User: The target is the bacterial ribonuclease VapC.

Target sequence: MAFVLDCSVALAWVLPDEGNAYADGLLDRLVAEGAVVPPVWPLEVGNVLLTALRQRRIRQTELEPIIERLERLPIEIDIGATDHALAAVLVLAGQHGLTTYDASYLDLAQRRKLPLATLDKKLRAACLAAKVEVL

Starting nanobody, numbered sequentially rather than by an antibody scheme: QVQLQESGGGLVQAGGSLRLSCAASGRTDDIHLMAWFRQTPGKEREFVAAINLSSGSLLYADSVKGRLTISRGNAKNTVSLQMNVLKPDDTAVYYCAALTYQGYGLGLYWGQGTQVTVSS

Backbone model:
């Protein structure tokens, strides 16, 4: 069974200063079961990588290899939900004090009945409140 | 780069057994996990089993529990898949995969596959 992968977890795998046991513990499951992400995921990842480059946490020469590693992982973008996402995502964002980006992960997990992996404390709390399994 | 070579595939009658082997070569220092997948024509690749080479932990797809067993091989960076009580539904190309992980250097590598055919 796949899981919803928050951007924060994926970045812990590829950024030099974000490694942690939680993210590492999900690697076996990622290979075995794959992950699903909302359509905003590539833009979120791109924004974080660009910020990391500007802050000199990574070098320009590391950017393309990082992107290639992420693209080879078994991560599926859930394109089937975009038509009605605004209303559902806005409701969840308001209910849980989330950004619309974070709420899109919670929305995906609810619709697909999948657990969610995240390092974000607000999103974890929202999962508990919404009775979404958080890994 | 990691290269993976599967062996041990072939034709077997239903109820029979096969043992598949996968050997990793190249830059194998940081292989974290080795796994078996399988694929039938027209379908997506399906997870079968994995072994975490650091912890020894095992994972199995529900469809194969009790019949297929992943283990370390005798040689370094090898794994085996013991396949018992084979069914025609187990007919597939079996692929070995390796996940490397060192610092932030994650990589996923695939073998060429070995055919397993189970006749009724």
């Amino acid at each position: 069974m796949a899981f919803v992968l928050d951007c924060s977890v994926a970045l812990a795998w590829v950024l030099p200063d974000e490694g942690n046991a939680y993210a590492d513990g999900l690697l076996d499951r990622l290979v075995a079961e794959g992950a699903v992400v909302p359509p905003v995921w590539p833009l979120e990842v791109g924004n974080v990588l660009l910020t990391a480059l500007r802050q000199r946490r990574i070098r320009q020469t590391e950017l393309e290899p990082i992107i290639e590693r992420l693209e080879r992982l078994p991560i599926e973008i859930d394109i089937g939900a975009t038509d009605h996402a605004l209303a559902a995502v806005l409701v969840l964002a308001g209910q849980h004090g989330l950004t619309t980006y974070d709420a899109s992960y919670l929305d995906l997990a609810q619709r697909r009945k999948l657990p969610l992996a995240t390092l974000d404390k607000k999103l974890r709390a929202a999962c508990l409140a919404a009775k979404v399994e958080v890994l | 780069q990691v290269q993976l070579q599967e062996s041990g595939g072939g034709l077997v009658q239903a109820g029979g057994s096969l043992r598949l082997s996968c050997a990793a070569s190249g830059r194998t220092d940081d292989i974290h996990l080795m796994a078996w997948f399988r694929q039938t024509p027209g379908k997506e690749r399906e997870f079968v089993a994995a072994i975490n080479l650091s912890s020894g932990s095992l994972l199995y797809a529900d469809s194969v529990k009790g019949r297929l067993t992943i283990s370390r091989g005798n040689a370094k960076n090898t794994v085996s898949l013991q396949m018992n009580v084979l069914k025609p539904d187990d007919t597939a190309v079996y692929y070995c995969a390796a996940l490397t992980y060192q610092g932030y250097g994650l990589g996923l590598y695939w073998g060429q596959g070995t055919q397993v055919t189970v006749s009724s």

Advisor: All structures and binding effects here are computed, not measured, and may be mistaken.

User: The first step is Tyr104→Gly in the binder's CDR3. The tyrosine touches the target's Val14 and Pro16 and hydrogen-bonds to Glu62 and, through its backbone, Arg69. What would you expect this to do to binding, if anything?

Advisor: Probably strengthen it, according to the prediction, so this becomes the baseline. Gly104 only grazes target Arg69, but the backbone of binder Leu106 gains a hydrogen bond to that arginine. Removing the ring may let the loop settle more favorably.

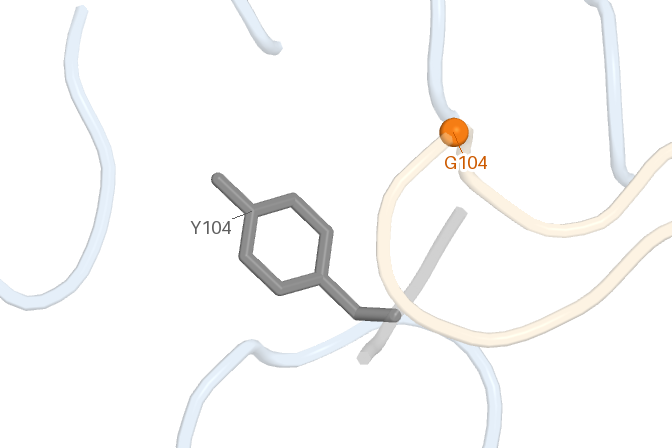
Tyr104→Gly, with the old binder overlaid on the new pose; old side chains are gray, new ones orange and target residues blue, though none is near enough to appear here. Dashes in these pictures mark polar contacts in a single prediction; a bond that most other predictions lack is treated as absent in the text.

User: What's the verdict on Gly107→Asp, at a CDR3 position with no lasting target contact?

Advisor: Unfavorable, with weaker predicted binding, so glycine stays. Asp107 forms a salt bridge with target Arg72, while binder Leu106 gains contact with target Leu27 but loses its bond to Arg69. The loop may shift at a cost the bridge cannot repay.

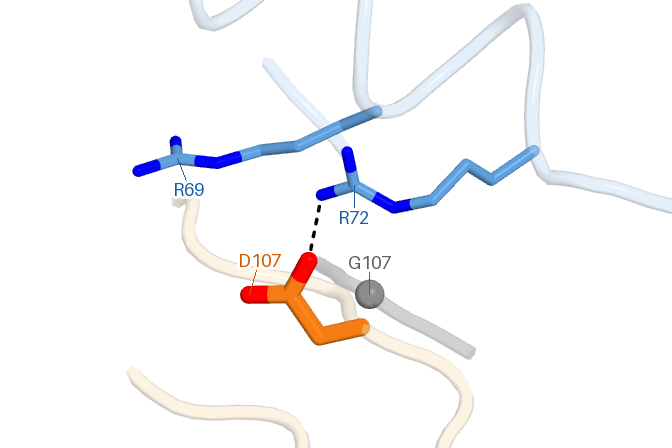
Gly107→Asp beside target Arg69 and Arg72.

User: Gly105 in CDR3 brushes target Arg69. True or false: Gly105→Tyr would cost some binding.

Advisor: True, the predicted loss is large. No reliable bound structure emerges. The loop may need glycine's small size or backbone freedom here.

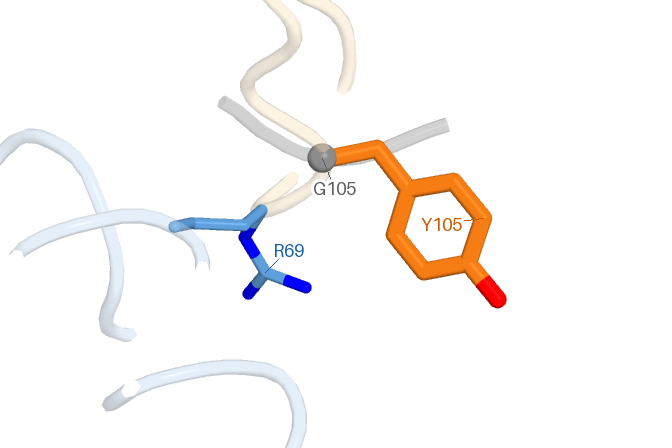
Gly105→Tyr near target Arg69.

User: Tyr101 in CDR3 lies against target Trp13, Asp24 and Leu27, hydrogen-bonding to Asp24. Would you expect Tyr101→Arg to loosen the hold?

Advisor: No, the modelled hold is about unchanged, and the baseline keeps tyrosine. Arginine still touches Trp13 and Leu27, forms a salt bridge with Asp24, and hydrogen-bonds to the target backbone at Ala12 and Trp13. Binder Leu106 also reaches Leu27. One long side chain with a polar tip apparently substitutes for another.

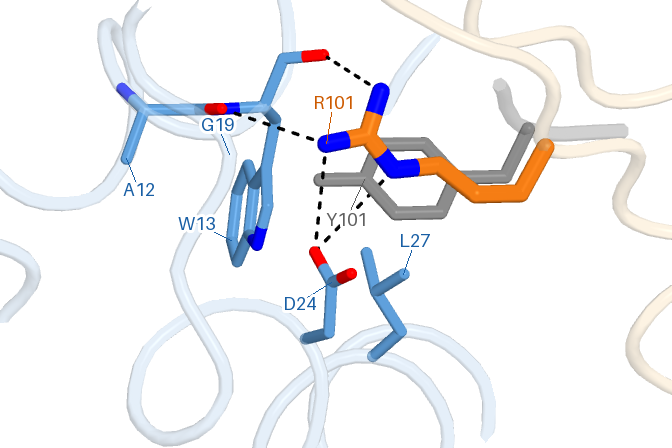
Tyr101→Arg among target Ala12, Trp13, Asp24 and Leu27.

User: Leu59 in CDR2 rests on target Asp28. Is Leu59→His tolerated without loss of affinity?

Advisor: Yes, with predicted affinity about the same, so leucine stays. Histidine keeps the contact and adds a hydrogen bond to Asp28, which may merely replace one made with water.

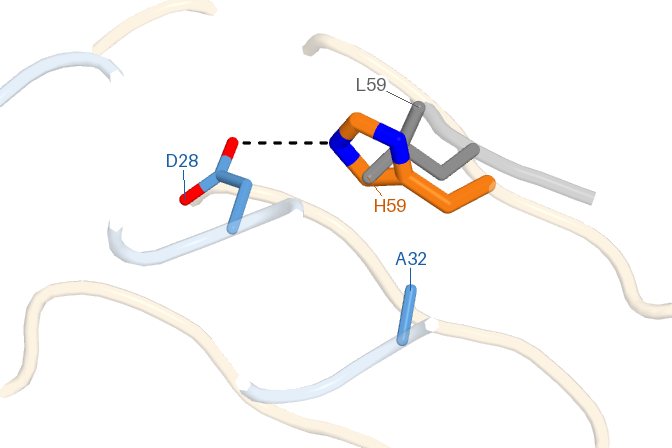
Leu59→His with target Asp28 and Ala32.

User: Leu33 in CDR1 sits against target Asp28 and Val31. What should Leu33→Ile do to binding?

Advisor: It is predicted to weaken it greatly. The binder can no longer be placed with confidence. Isoleucine is the same size but branches nearer the backbone, which suggests that shape matters here.

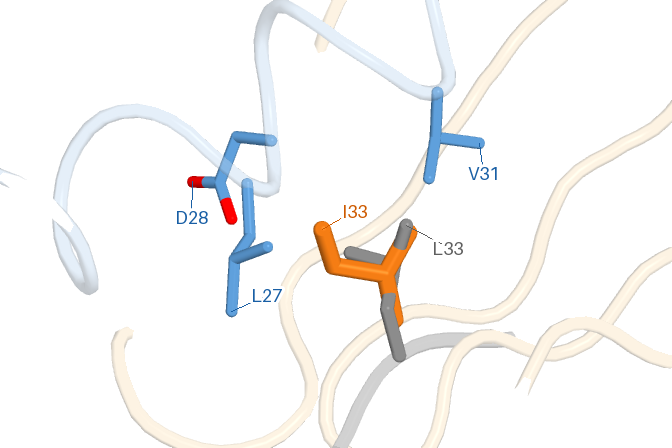
Leu33→Ile beside target Leu27, Asp28 and Val31.

User: Asn52 in CDR2 touches target Asp28 and hydrogen-bonds to it. What's the verdict on Asn52→Tyr?

Advisor: Unfavorable, with far weaker computed binding and no dependable pose. A large ring probably cannot fit where the short amide meets the aspartate.

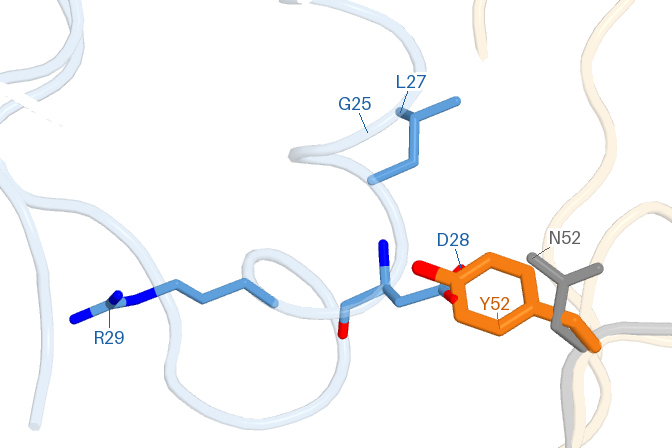
Asn52→Tyr overlaid on the baseline pose, near target Gly25, Leu27, Asp28 and Arg29.

User: True or false: Tyr101→Val, replacing the ring that meets target Trp13, Asp24 and Leu27, would cost binding.

Advisor: True, much of the predicted binding is lost, and the complex becomes uncertain. Valine likely lacks the reach and the hydrogen-bonding tip that tyrosine and arginine share.

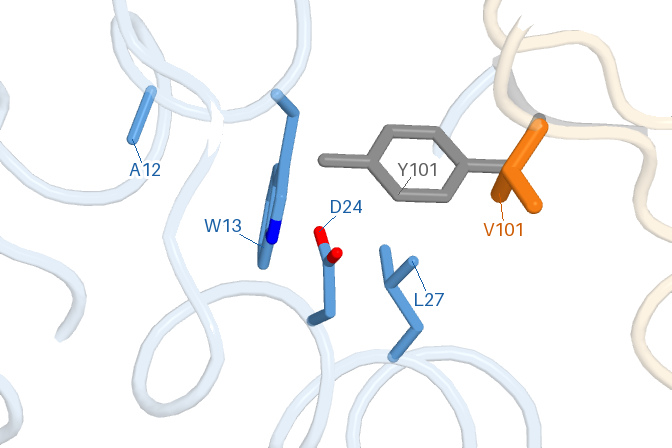
Tyr101→Val with target Ala12, Trp13, Asp24 and Leu27.

User: Back at binder Leu33, which contacts target Asp28 and Val31, would you expect Leu33→Phe to loosen the hold?

Advisor: Yes, the modelled hold loosens sharply, leaving no trustworthy contacts to inspect. Hydrophobicity again seems insufficient, and the ring may crowd the target helix.

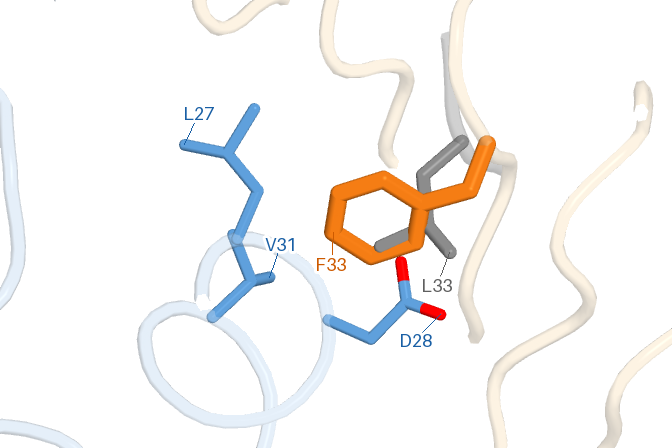
Leu33→Phe near target Leu27, Asp28 and Val31.

User: The baseline's Gly104 only skims target Arg69. Is Gly104→Ser tolerated?

Advisor: Yes, expected affinity is essentially unchanged, and glycine stays. Serine hardly reaches Arg69 either, and glycine's special flexibility seems unnecessary here.

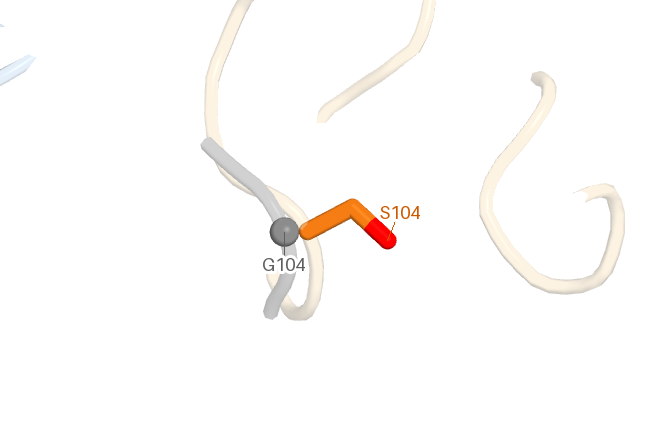
Gly104→Ser, with no target residue close enough to draw.

User: Leu108 in CDR3 leans on target Leu73. What would you expect from Leu108→Thr?

Advisor: Much weaker predicted binding, with no convincing arrangement of the complex. Shorter and more polar, threonine presumably gives up the hydrophobic contact between the leucines.

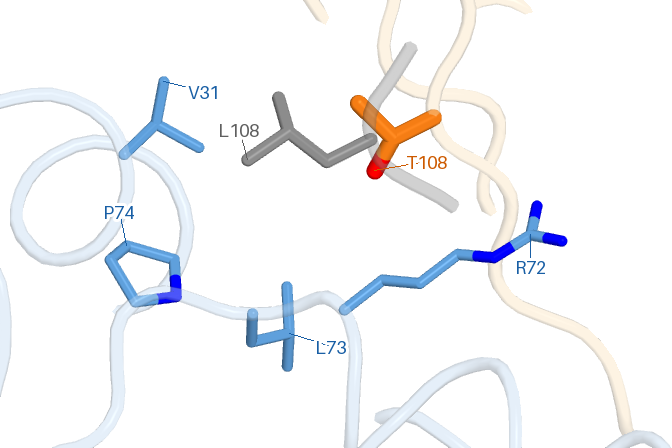
Leu108→Thr among target Val31, Arg72, Leu73 and Pro74.

User: What's the verdict on Gly105→Ile, where the glycine lightly touches target Arg69?

Advisor: Strongly unfavorable for predicted binding, with no reliable pose. That faint contact cannot explain the loss, but isoleucine, like tyrosine, may distort the loop.

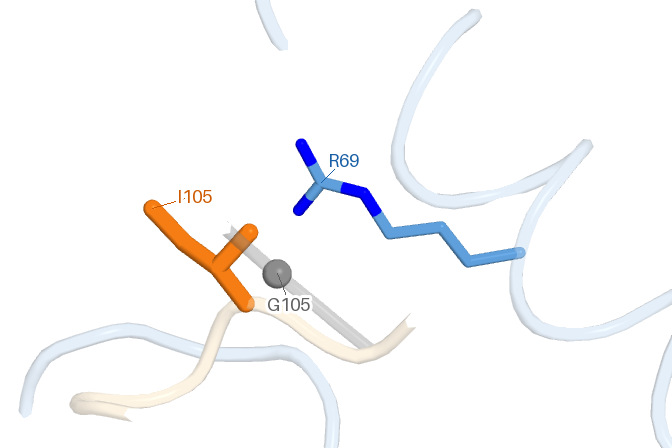
Gly105→Ile beside target Arg69.

User: True or false: Gly104→Leu, at the neighboring glycine that also grazes target Arg69, would cost binding.

Advisor: False; computed binding is about level, and the baseline stands. Leucine likewise scarcely meets Arg69, suggesting that this side chain points away from the target.

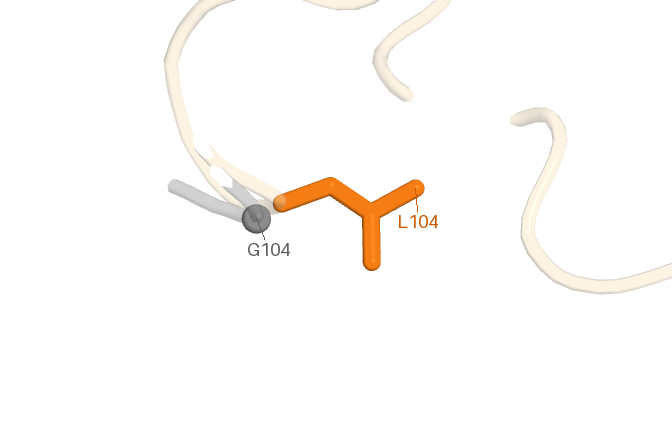
Gly104→Leu, with no target residue within drawing range.

User: Leu106 in CDR3 nestles against target Trp13 and Leu73, and its backbone hydrogen-bonds to Arg69. Would you expect Leu106→Trp to loosen the hold?

Advisor: Yes, the modelled hold is far looser, and the binder's placement becomes doubtful. Tryptophan's double ring may be too broad for this hydrophobic patch.

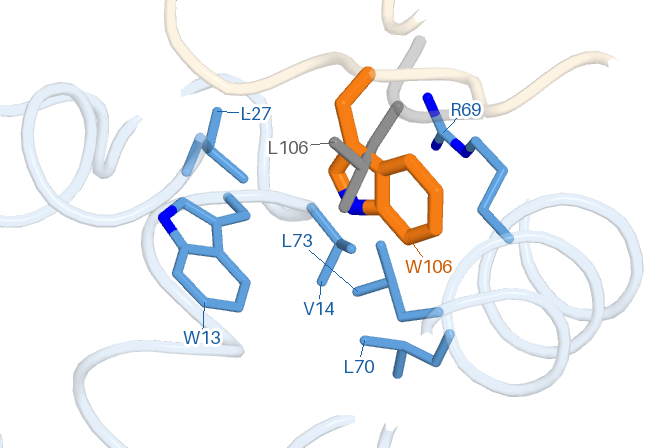
Leu106→Trp among target Trp13, Leu27, Arg69 and Leu73.

User: His32 in CDR1 hydrogen-bonds to target Asp28. Is His32→Arg tolerated without loss of affinity?

Advisor: Yes, and predicted affinity even improves greatly, so Arg32 joins Gly104 in the baseline. On the target, it forms a salt bridge with Asp28, hydrogen-bonds to the Asp24 backbone and lies against Leu27. Its positive charge likely suits this acidic helix face, while its long stem supplies packing.

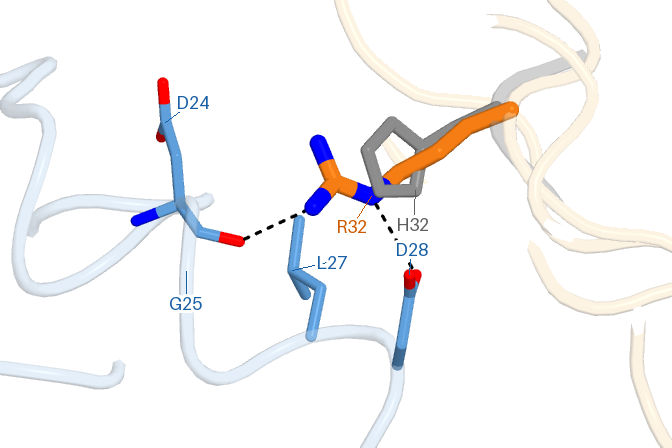
His32→Arg with target Asp24, Gly25, Leu27 and Asp28.

User: Binder Leu33 still rests against target Asp28 and Val31. What would you expect Leu33→Arg to do to binding?

Advisor: The predicted binding falls steeply, and no credible complex results. Despite the nearby aspartate, a long, charged side chain probably fits poorly where leucine meets Val31.

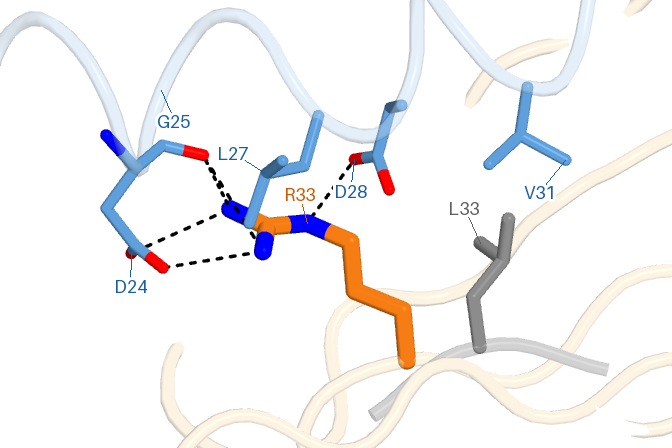
Leu33→Arg near target Asp24, Leu27, Asp28 and Val31.

User: Binder Leu106 now touches target Leu73 and keeps its backbone bond to Arg69. What's the verdict on Leu106→Tyr?

Advisor: Favorable: computed binding improves, and Tyr106 enters the baseline. It lies against target Trp13 and Leu27, with a hydrogen bond between its backbone and that of Trp13. Elsewhere, binder Arg32 gains a salt bridge to target Asp24, binder Gly103 takes up a backbone bond to target Arg69, and binder Leu108 reaches target Val31. Binder Tyr101 loses its contacts with Asp24 and Leu27. A single ring apparently fits where tryptophan's two do not, and the gain may come from the whole rearrangement.

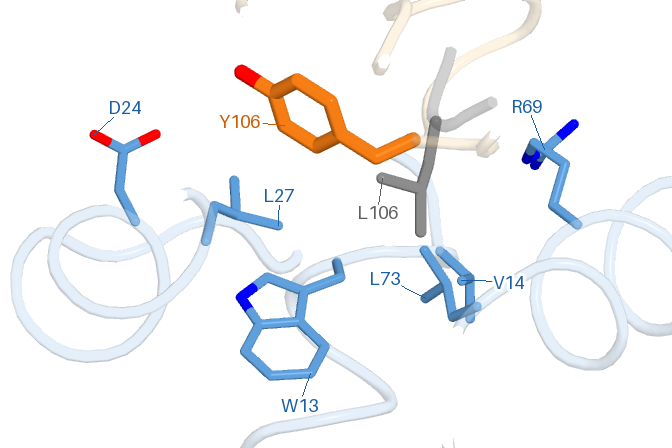
Leu106→Tyr among target Trp13, Asp24, Leu27, Arg69 and Leu73.

User: In this baseline, binder Leu33 again contacts target Asp28 and Val31. True or false: Leu33→Phe would cost binding here.

Advisor: True, the predicted loss is again large, and leucine stays. The pose is unresolved, suggesting that the intervening edits make no room for a ring here.

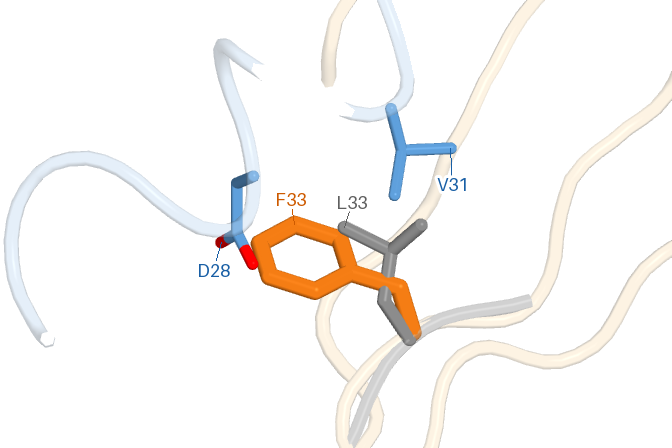
Leu33→Phe overlaid on the baseline pose, beside target Asp28 and Val31.

User: Which design comes out best?

Advisor: The one carrying Tyr104→Gly, His32→Arg and Leu106→Tyr. Its interface is confidently modelled, and its predicted binding is far better than the starting nanobody's.

Final sequence: QVQLQESGGGLVQAGGSLRLSCAASGRTDDIRLMAWFRQTPGKEREFVAAINLSSGSLLYADSVKGRLTISRGNAKNTVSLQMNVLKPDDTAVYYCAALTYQGGGYGLYWGQGTQVTVSS

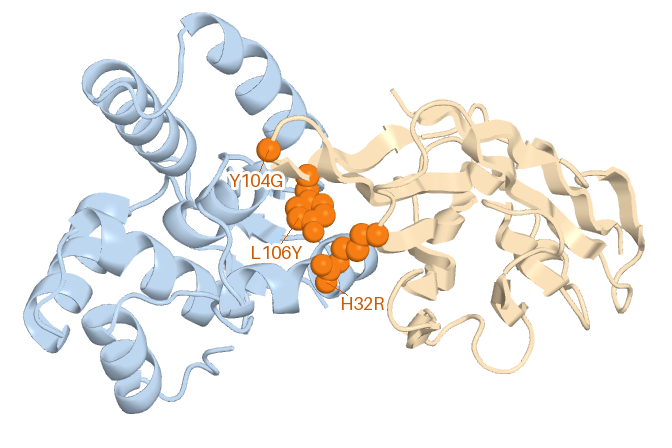
The final complex, with the target pale blue, the binder pale orange and the side chains that differ from the start as orange spheres.

User: What does this target want from a binder?

Advisor: The predictions favor charge and hydrogen bonds at the target's Asp24 and Asp28, with hydrophobic cover over its Trp13, Leu27, Val31 and Ala32. On the binder, that means arginine at 32 to bridge both aspartates, a compact asparagine at 52, and leucine at 33, where isoleucine, phenylalanine and arginine all fare badly. Binder Phe37, Phe47 and Leu99 add packing, though no edit tests them.

In CDR3, they favor glycine at 105, tyrosine at 106 and hydrophobic leucine at 108, with the loop's backbone bonding to target Arg69. In the baselines where they are tested, position 104 accepts glycine, serine or leucine, 59 accepts leucine or histidine, and 101 takes a long side chain with a polar tip. The predictions argue against tyrosine at 52 or 104, valine at 101, bulk at 105, tryptophan at 106, threonine at 108, and aspartate at 107 despite its salt bridge.